Side-chain swaps in a nanobody against a Pseudomonadota transcriptional regulator

The target is a transcriptional regulator from Pseudomonadota: MTELKSLLLSMPFDERECFAAQCGTSIGYLNKAMSKKQKLGPILCVRIEKFSQGKVTRKQLRKDDWQEIWPELLTTKA

The starting nanobody, numbered sequentially along its chain, is: QVQLVESGGGLVQAGDSLRLSCAASGRTSDIFAVAWFRQAPGKEREFVAAIRWYGGSTYYADSVRGRFTISKDNAKNTVNLRMNSLKSEDTAIYYCAARVFFIPSYGEKASDYDYWGQGTQVTVSS

The two are predicted to dock like this:
């Protein structure tokens, strides 16, 4: 989750909460998940990729199992 | 996938107040921020005010700060612009605009916004 942390730190603090709410979560949840190295749900990963314009990808958020969740990405250029 | 419809424009006298409304529909949960822009005859569109869709933070152009108030009605997915102490230089077509992406600025450029309404005319006579 290094990529997500870098994205959030690039934002002013009030923008981080707005971004999290747009993704359907909270900045508190994201901070906790990053601190505890918890996996984010697949839907949240898709939203983060979408609203970050690909700066943070769902592959990056689910490094160990993205292939099982999104097998269609195996045929797409990275 | 976001549609915006402005309403509430009209002819008023200097010193009057007017309230504009921007009704959002479609994928409104995707909205990051809504802004009002205005365009006077022969001029480029200029930023007026913006509100974040979530959290409700606001930002104003210097020319309207203290006179205009932007707010959001969450139940109606409507963004309002209350314009007090109107002046003749406030005469313009007012446009509502939405952006769905974070940007590292306040979003004061028209090019920052992908979804636009058709505009509502505000005319302030002296």
């Amino acid at each position: 989750m290094t990529e997500l942390k870098s994205l959030l730190l690039s934002m002013p603090f009030d923008e981080r909460e707005c971004f999290a709410a747009q993704c359907g979560t909270s900045i508190g949840y994201l901070n906790k998940a990053m601190s505890k190295k918890q996996k984010l749900g697949p839907i949240l990963c898709v939203r983060i990729e979408k609203f970050s314009q690909g700066k943070v990808t769902r592959k990056q958020l689910r490094k160990d199992d993205w292939q099982e969740i999104w097998p269609e990405l195996l045929t797409t250029k990275a | 996938q976001v549609q915006l419809v402005e309403s509430g424009g009209g002819l008023v006298q200097a010193g009057d107040s007017l309230r504009l409304s921007c009704a959002a529909s479609g994928r409104t949960s995707d909205i990051f921020a809504v802004a009002w822009f205005r365009q006077a005859p022969g001029k480029e569109r200029e930023f007026v005010a913006a509100i974040r869709w979530y959290g409700g933070s606001t930002y104003y152009a210097d020319s309207v700060r203290g006179r205009f108030t932007i707010s959001k009605d969450n139940a109606k997915n409507t963004v309002n612009l209350r314009m007090n102490s109107l002046k003749s230089e406030d005469t313009a077509i007012y446009y509502c605009a939405a952006r769905v992406f974070f940007i590292p600025s306040y979003g004061e450029k028209a090019s920052d916004y992908d979804y636009w309404g058709q505009g509502t005319q505000v005319t302030v006579s002296s």

All structures and binding outcomes here are computed predictions, with no affinity measurements behind them.

The first step combines S57->D and F101->Y. In the starting binder, S57 in CDR2 grazes target D14, and F101 in CDR3 rests against target F51 and Q53. The modelled interaction gets much weaker, and no reliable binding position emerges. Repulsion between the new aspartate and target D14 is plausible, though neither swap is isolated.

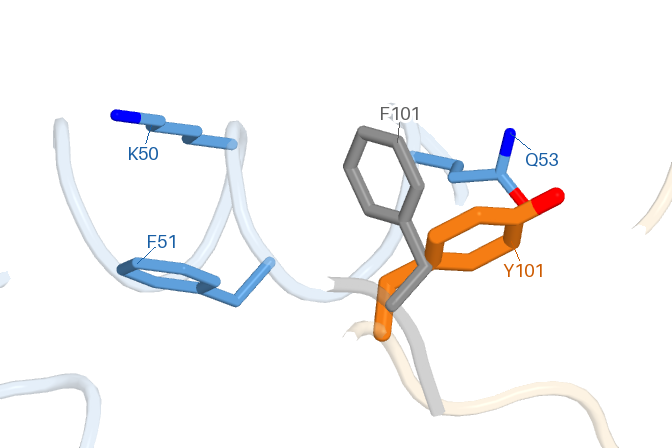
F101->Y beside target K50, F51 and Q53, with the old side chain gray, the new one orange and target residues blue. Here and below, any dashes link polar atoms that lie close in one sampled model; the text follows the consensus of the predictions, so the two can differ.

Y54->E replaces a CDR2 ring that lies on the target's helical residues C18, A21 and Q22. The predicted effect is strongly negative, leaving the binder's placement uncertain. A charged carboxylate probably suits this partly nonpolar patch poorly.

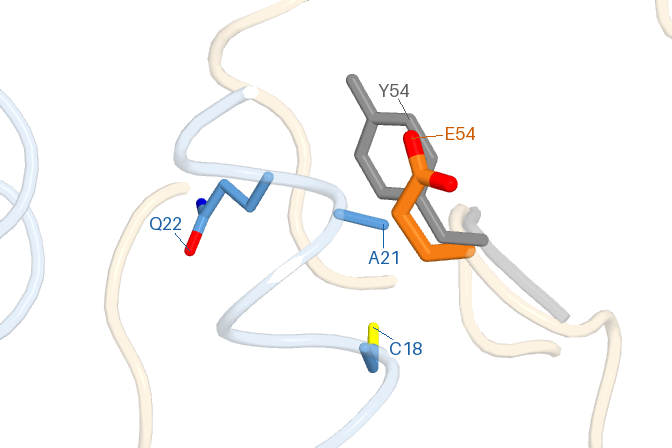
Y54->E laid onto the earlier design's pose, near target C18, A21 and Q22.

The next step makes R52->K, Y54->Q, F101->T and F102->Y. Binder R52 in CDR2 forms salt bridges with target D14 and E15, while the three rings cover target C18, A21 and Q22 (Y54), F51 and Q53 (F101), and M11 and E15 (F102). The modelled interaction weakens sharply. No dependable complex results, perhaps because two aromatic contacts go at once.

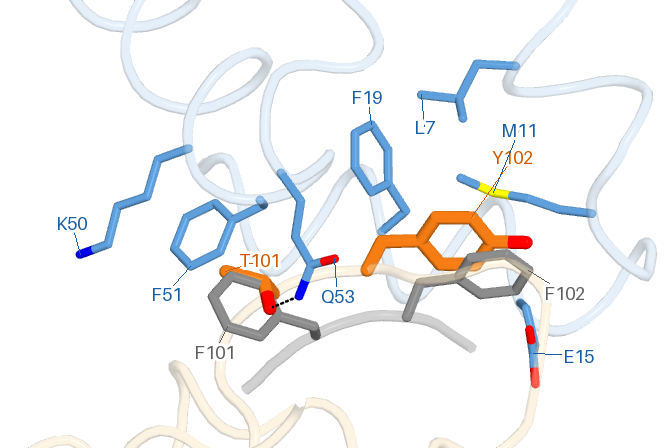
F102->Y and F101->T with target L7, M11, E15, F19, K50, F51 and Q53.

F32->M, R52->K, Y54->S and V100->L come together. Binder F32 in CDR1 sits among target E15, C18, F19 and Q22, binder R52 and Y54 meet the same helix, and binder V100 has a backbone hydrogen bond to target Q22. The predicted effect is large and negative. The pose is unresolved, and losing two rings from this helix may be responsible.

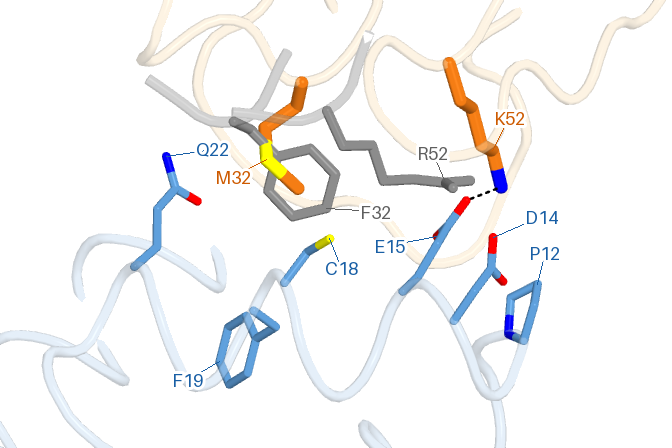
F32->M and R52->K with target P12, D14, E15, C18, F19 and Q22.

D30->I and F32->V both alter CDR1. Binder D30 has a salt bridge to target K50, a backbone hydrogen bond to Q22 and contact with F51, while binder F32 covers the helix carrying target C18. The modelled interaction becomes far weaker, with no settled pose. Either the lost charge or the smaller side chain at 32 could account for it.

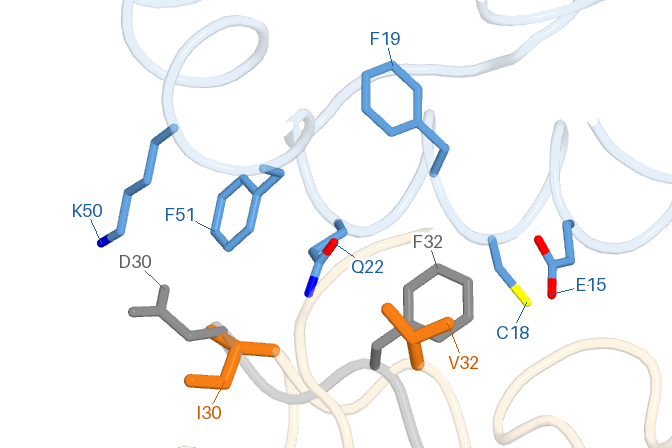
F32->V and D30->I with target E15, C18, F19, Q22, K50 and F51.

Y54->I exchanges the ring on target C18, A21 and Q22 for a branched aliphatic group. The predicted effect is strongly negative, and the binder cannot be placed reliably. Since glutamate also fares poorly, the site seems to prefer a flat ring, with hydrophobicity alone being insufficient.

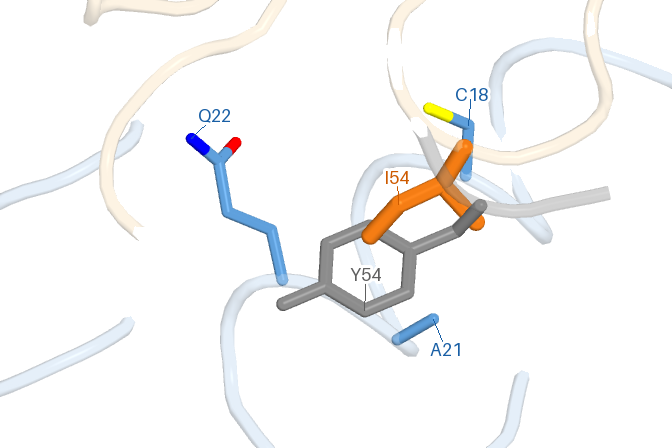
Y54->I beside target C18, A21 and Q22.

R27->S, D30->S, R52->E and F101->I make up the next step. Binder R27 lies near the like-charged target K50, with which binder D30 pairs. Binder R52 pairs with target D14 and E15, and binder F101 touches target F51 and Q53. The modelled interaction gets much weaker and lacks a credible pose. Any relief at 27 is probably outweighed by lost salt bridges and an acid facing two acids.

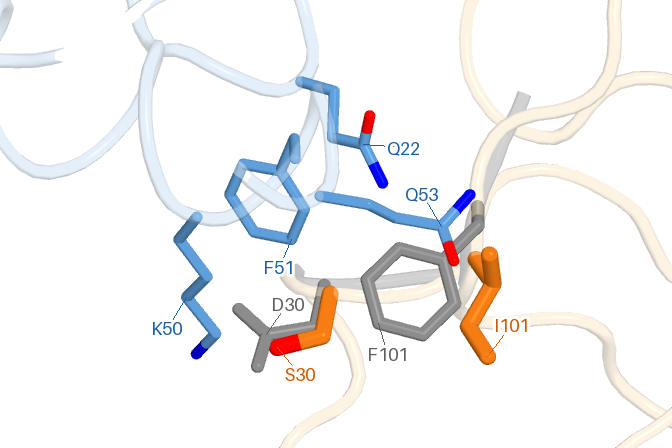
D30->S and F101->I laid onto the earlier design's pose, near target Q22, K50, F51 and Q53.

S57->T adds a methyl group to a residue that only brushes target D14. The predicted effect is negative, and the pose becomes uncertain. So slight a contact does not explain the result.

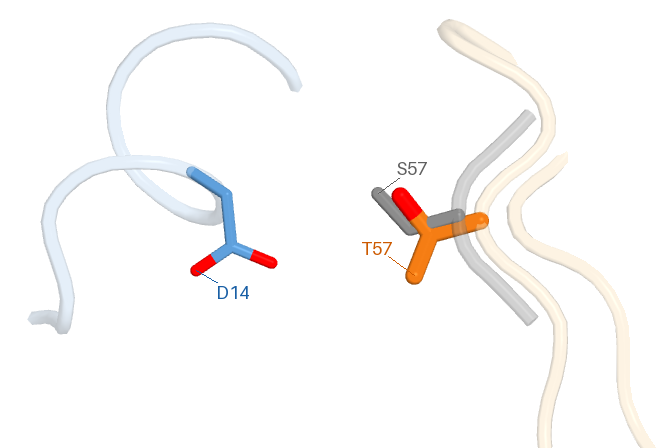
S57->T beside target D14.

Still on the starting design, S29->A, Y54->F, F101->Y and F102->Y each remove or add a hydroxyl. Binder S29 skims target Q22, and the rings meet target C18, A21 and Q22 (Y54), F51 and Q53 (F101), and M11 and E15 (F102). The modelled interaction gets stronger, and this variant becomes the current lead. Both new tyrosines keep their partners, binder F54 loses target C18, and binder V100 gains target F51. A subtly better fit is possible, but no single swap can be credited.

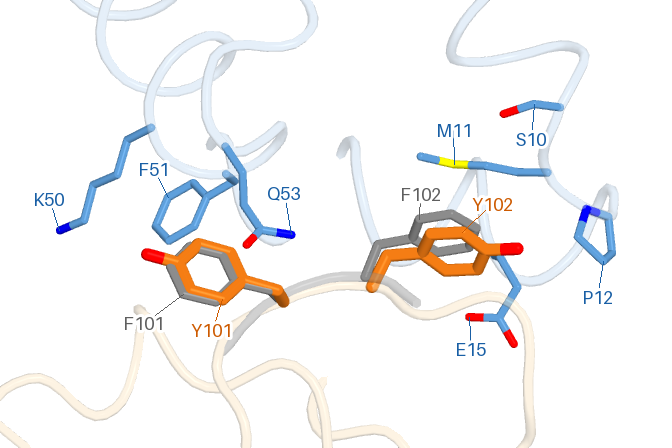
F102->Y and F101->Y with target S10, M11, P12, E15, K50, F51 and Q53.

D30->V, I31->H, V100->Y and Y102->S follow. In the current lead, D30 pairs with target K50, I31 grazes target Q22, V100 meets target Q22 and F51, and Y102 lies on target M11 and E15. The predicted effect is heavily negative, with no trustworthy placement. The missing salt bridge, crowding at 100 and reduced nonpolar contact at 102 are all candidate causes.

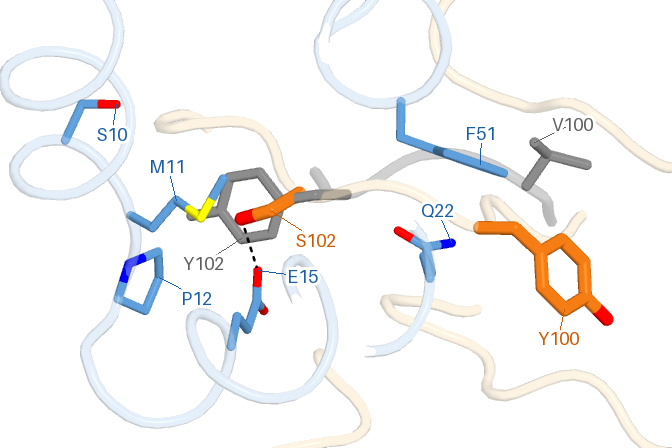
Y102->S and V100->Y with target S10, M11, P12, E15, Q22 and F51.

F54->Y restores a hydroxyl beside target A21 and Q22, while Y102->V removes the ring lying on target M11 and E15. The modelled interaction gets much stronger, and both swaps enter the current lead. Binder V102 contacts target M11 and F19, and its backbone hydrogen-bonds to that of target F51. Binder R99 gains a salt bridge to target E15, binder R52 nestles against the same glutamate, and binder Y106 reaches target P12. Position 54 keeps its partners, so the compact valine may be letting CDR3 sit closer, although it is not tested alone.

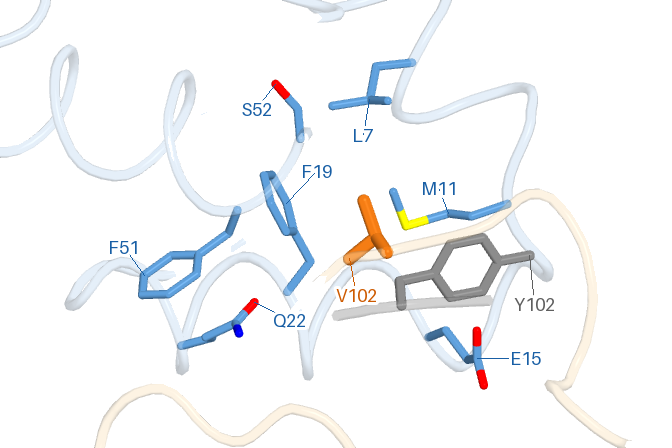
Y102->V with target L7, M11, E15, F19, Q22, F51 and S52.

S105->E changes a CDR3 residue in marginal contact with target P12 and E15. A large negative effect is predicted, and no clear pose remains. Glutamate is probably too long here, or repelled by target E15.

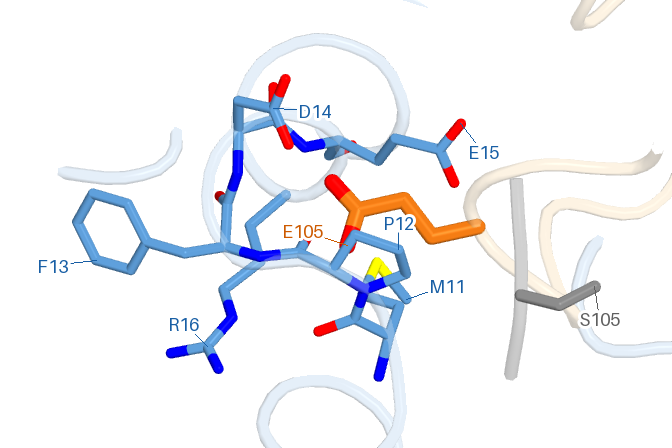
S105->E laid onto the earlier design's pose, near target M11, P12, F13, D14, E15 and R16.

R52->L replaces an arginine that touches target C18 and forms a salt bridge with E15. The predicted effect is positive, and the swap joins the current lead. The leucine lies against target D14, E15 and C18, binder Y54 regains target C18, and binder S57 contacts and hydrogen-bonds to target D14. Snug packing along this helix appears to be worth more than the charge pair.

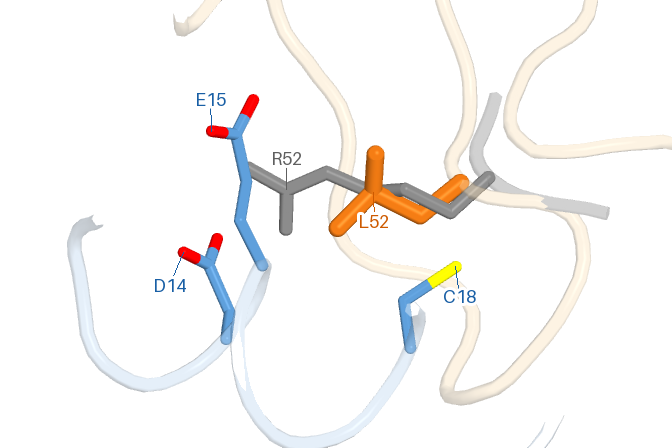
R52->L beside target D14, E15 and C18.

The next step makes A29->S, A33->S, L52->R and Y101->F. In the binder, A29 brushes target Q22, A33 has no lasting contact, L52 covers target D14, E15 and C18, and Y101 meets target K50, F51 and Q53. The modelled interaction gets weaker. The arginine recovers its salt bridge to target E15, and F101 keeps the tyrosine's partners. Binder I103 loses target L7 and K55, while binder Y59 and P104 gain target E15 and K55, respectively. Undoing the leucine swap likely contributes, given the preceding step.

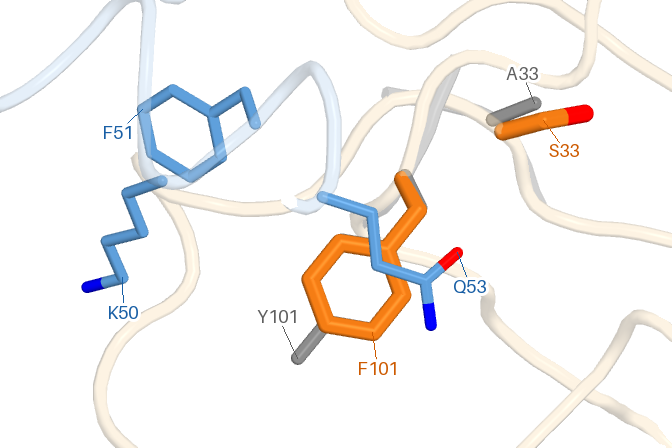
Y101->F and A33->S, with target K50, F51 and Q53 drawn.

D30->S, F32->Y, Y101->I and Y106->F span CDR1 and CDR3. Binder D30 and Y101 both meet target K50 and F51, binder F32 sits around target C18 and F19, and binder Y106 touches target P12 and hydrogen-bonds with D14 and E15. The predicted effect is strongly negative, and the complex is poorly defined. Lost polar bonds or a hydroxyl crowding position 32 could be at fault.

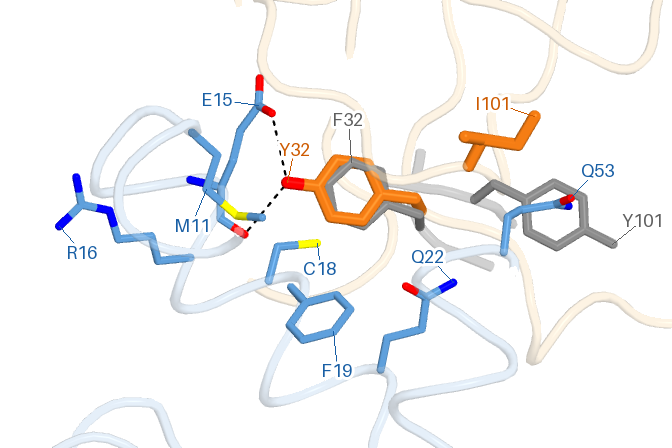
F32->Y and Y101->I with target M11, E15, R16, C18, F19, Q22 and Q53.

S57->Y and Y106->K replace two hydrogen-bond partners of target D14, the latter also lying on target P12 and E15. The modelled interaction is about unchanged, so the current lead stays. Binder Y57 leans on target D14, binder K106 has no stable contact, and binder I103 loses target L7 and K55. New contacts from binder Y59 to target E15 and binder V102 to target S52 may compensate.

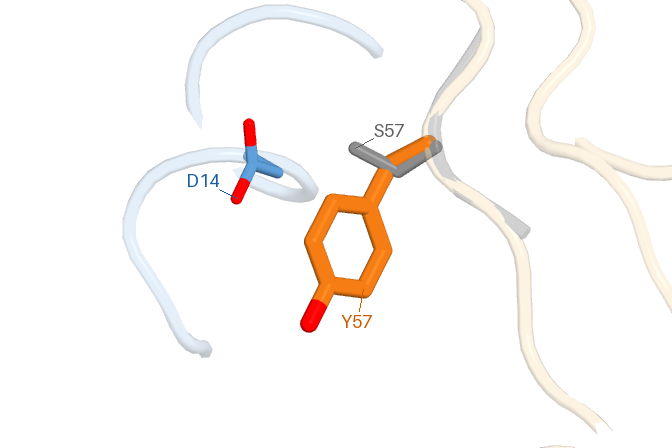
S57->Y beside target D14.

L52->T, Y101->M, S105->T and Y106->L are made together. Binder L52 and Y106 both meet target D14 and E15, binder Y101 covers target K50, F51 and Q53, and binder S105 hydrogen-bonds to target E15 and the S10 backbone. The modelled interaction becomes much weaker. T52 retains only target C18, M101 loses target K50, and T105 and L106 disengage. Binder S57, Y59 and I103 also shed contacts, suggesting a general loosening.

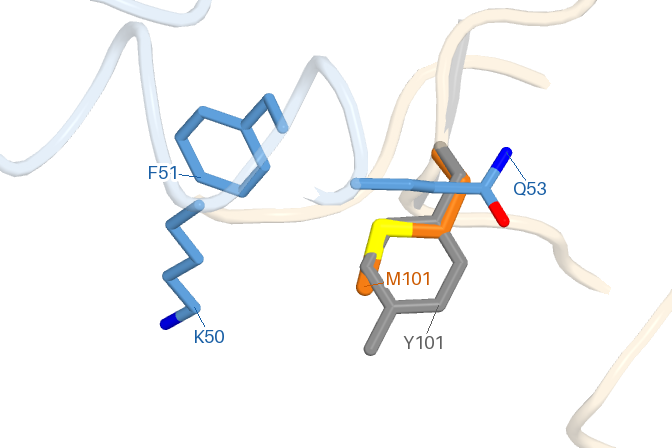
Y101->M beside target K50, F51 and Q53.

Y59->E replaces a CDR2 tyrosine that hydrogen-bonds to target D14. The predicted effect is roughly neutral, and the swap is not kept. The glutamate makes no persistent contact, which suggests that the bond contributes little.

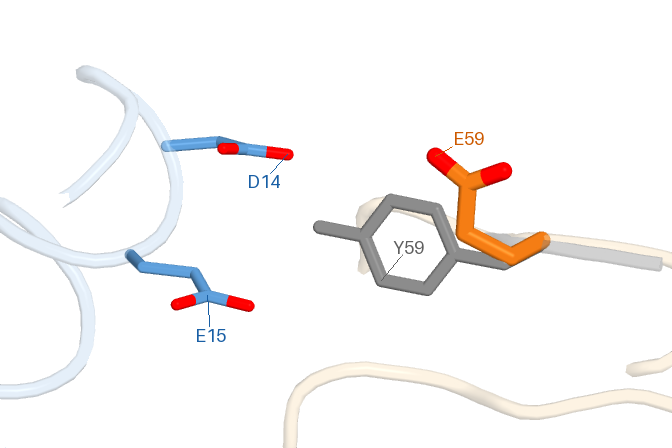
Y59->E near target D14 and E15.

Y59->W puts a larger ring in place of the same partner of target D14. The modelled interaction stays about level, and the current lead stands. The tryptophan does not engage steadily, binder Y106 gains packing against target D14, and binder I103 loses target L7 and K55. Position 59 appears peripheral.

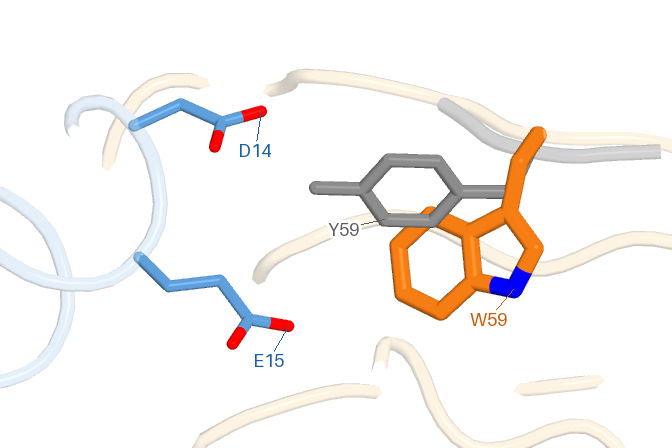
Y59->W near target D14 and E15.

The best design overall is the one reached with R52->L, which differs from the start by S29->A, R52->L, F101->Y and F102->V. Its interface is confidently modelled, and its predicted interaction is much stronger than that of the starting design.

Its sequence is: QVQLVESGGGLVQAGDSLRLSCAASGRTADIFAVAWFRQAPGKEREFVAAILWYGGSTYYADSVRGRFTISKDNAKNTVNLRMNSLKSEDTAIYYCAARVYVIPSYGEKASDYDYWGQGTQVTVSS

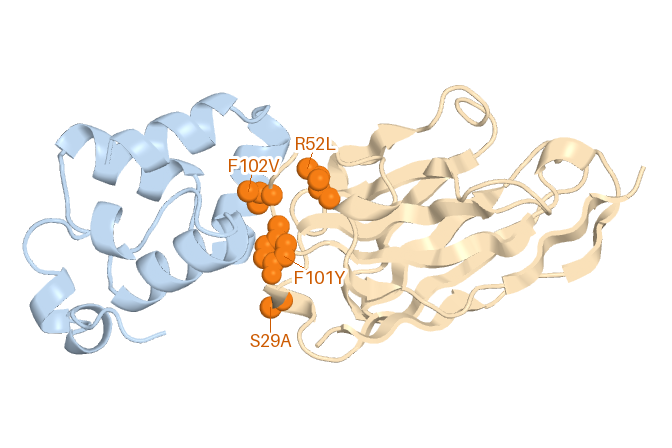
The final complex, with the target pale blue, the binder pale orange and side chains that differ from the start as orange spheres.

The predictions favor a binder that packs closely along the target helix from D14 to Q22 while holding the patch around target F51. On the helix, they favor phenylalanine at binder position 32, an aromatic ring at 54, and leucine over arginine at 52, despite the nearby target acids. Near target F51, they favor aspartate at binder position 30 to pair with target K50, an aromatic ring at 101, and a compact valine at 102 that reaches target M11 and F19 and allows a backbone hydrogen bond. Binder V100 adds a backbone bond to target Q22, and a small serine at 105 suits target S10 and E15. The preferences at 30, 32 and 100 to 102 rest on combined swaps and are less certain.

Binder position 59 tolerates quite different side chains, and 57 and 106 accept at least one paired change. The predictions disfavor glutamate at 105, nonaromatic residues at 54, and combinations that remove binder D30 or put acids at 52 or 57, facing target D14 and E15.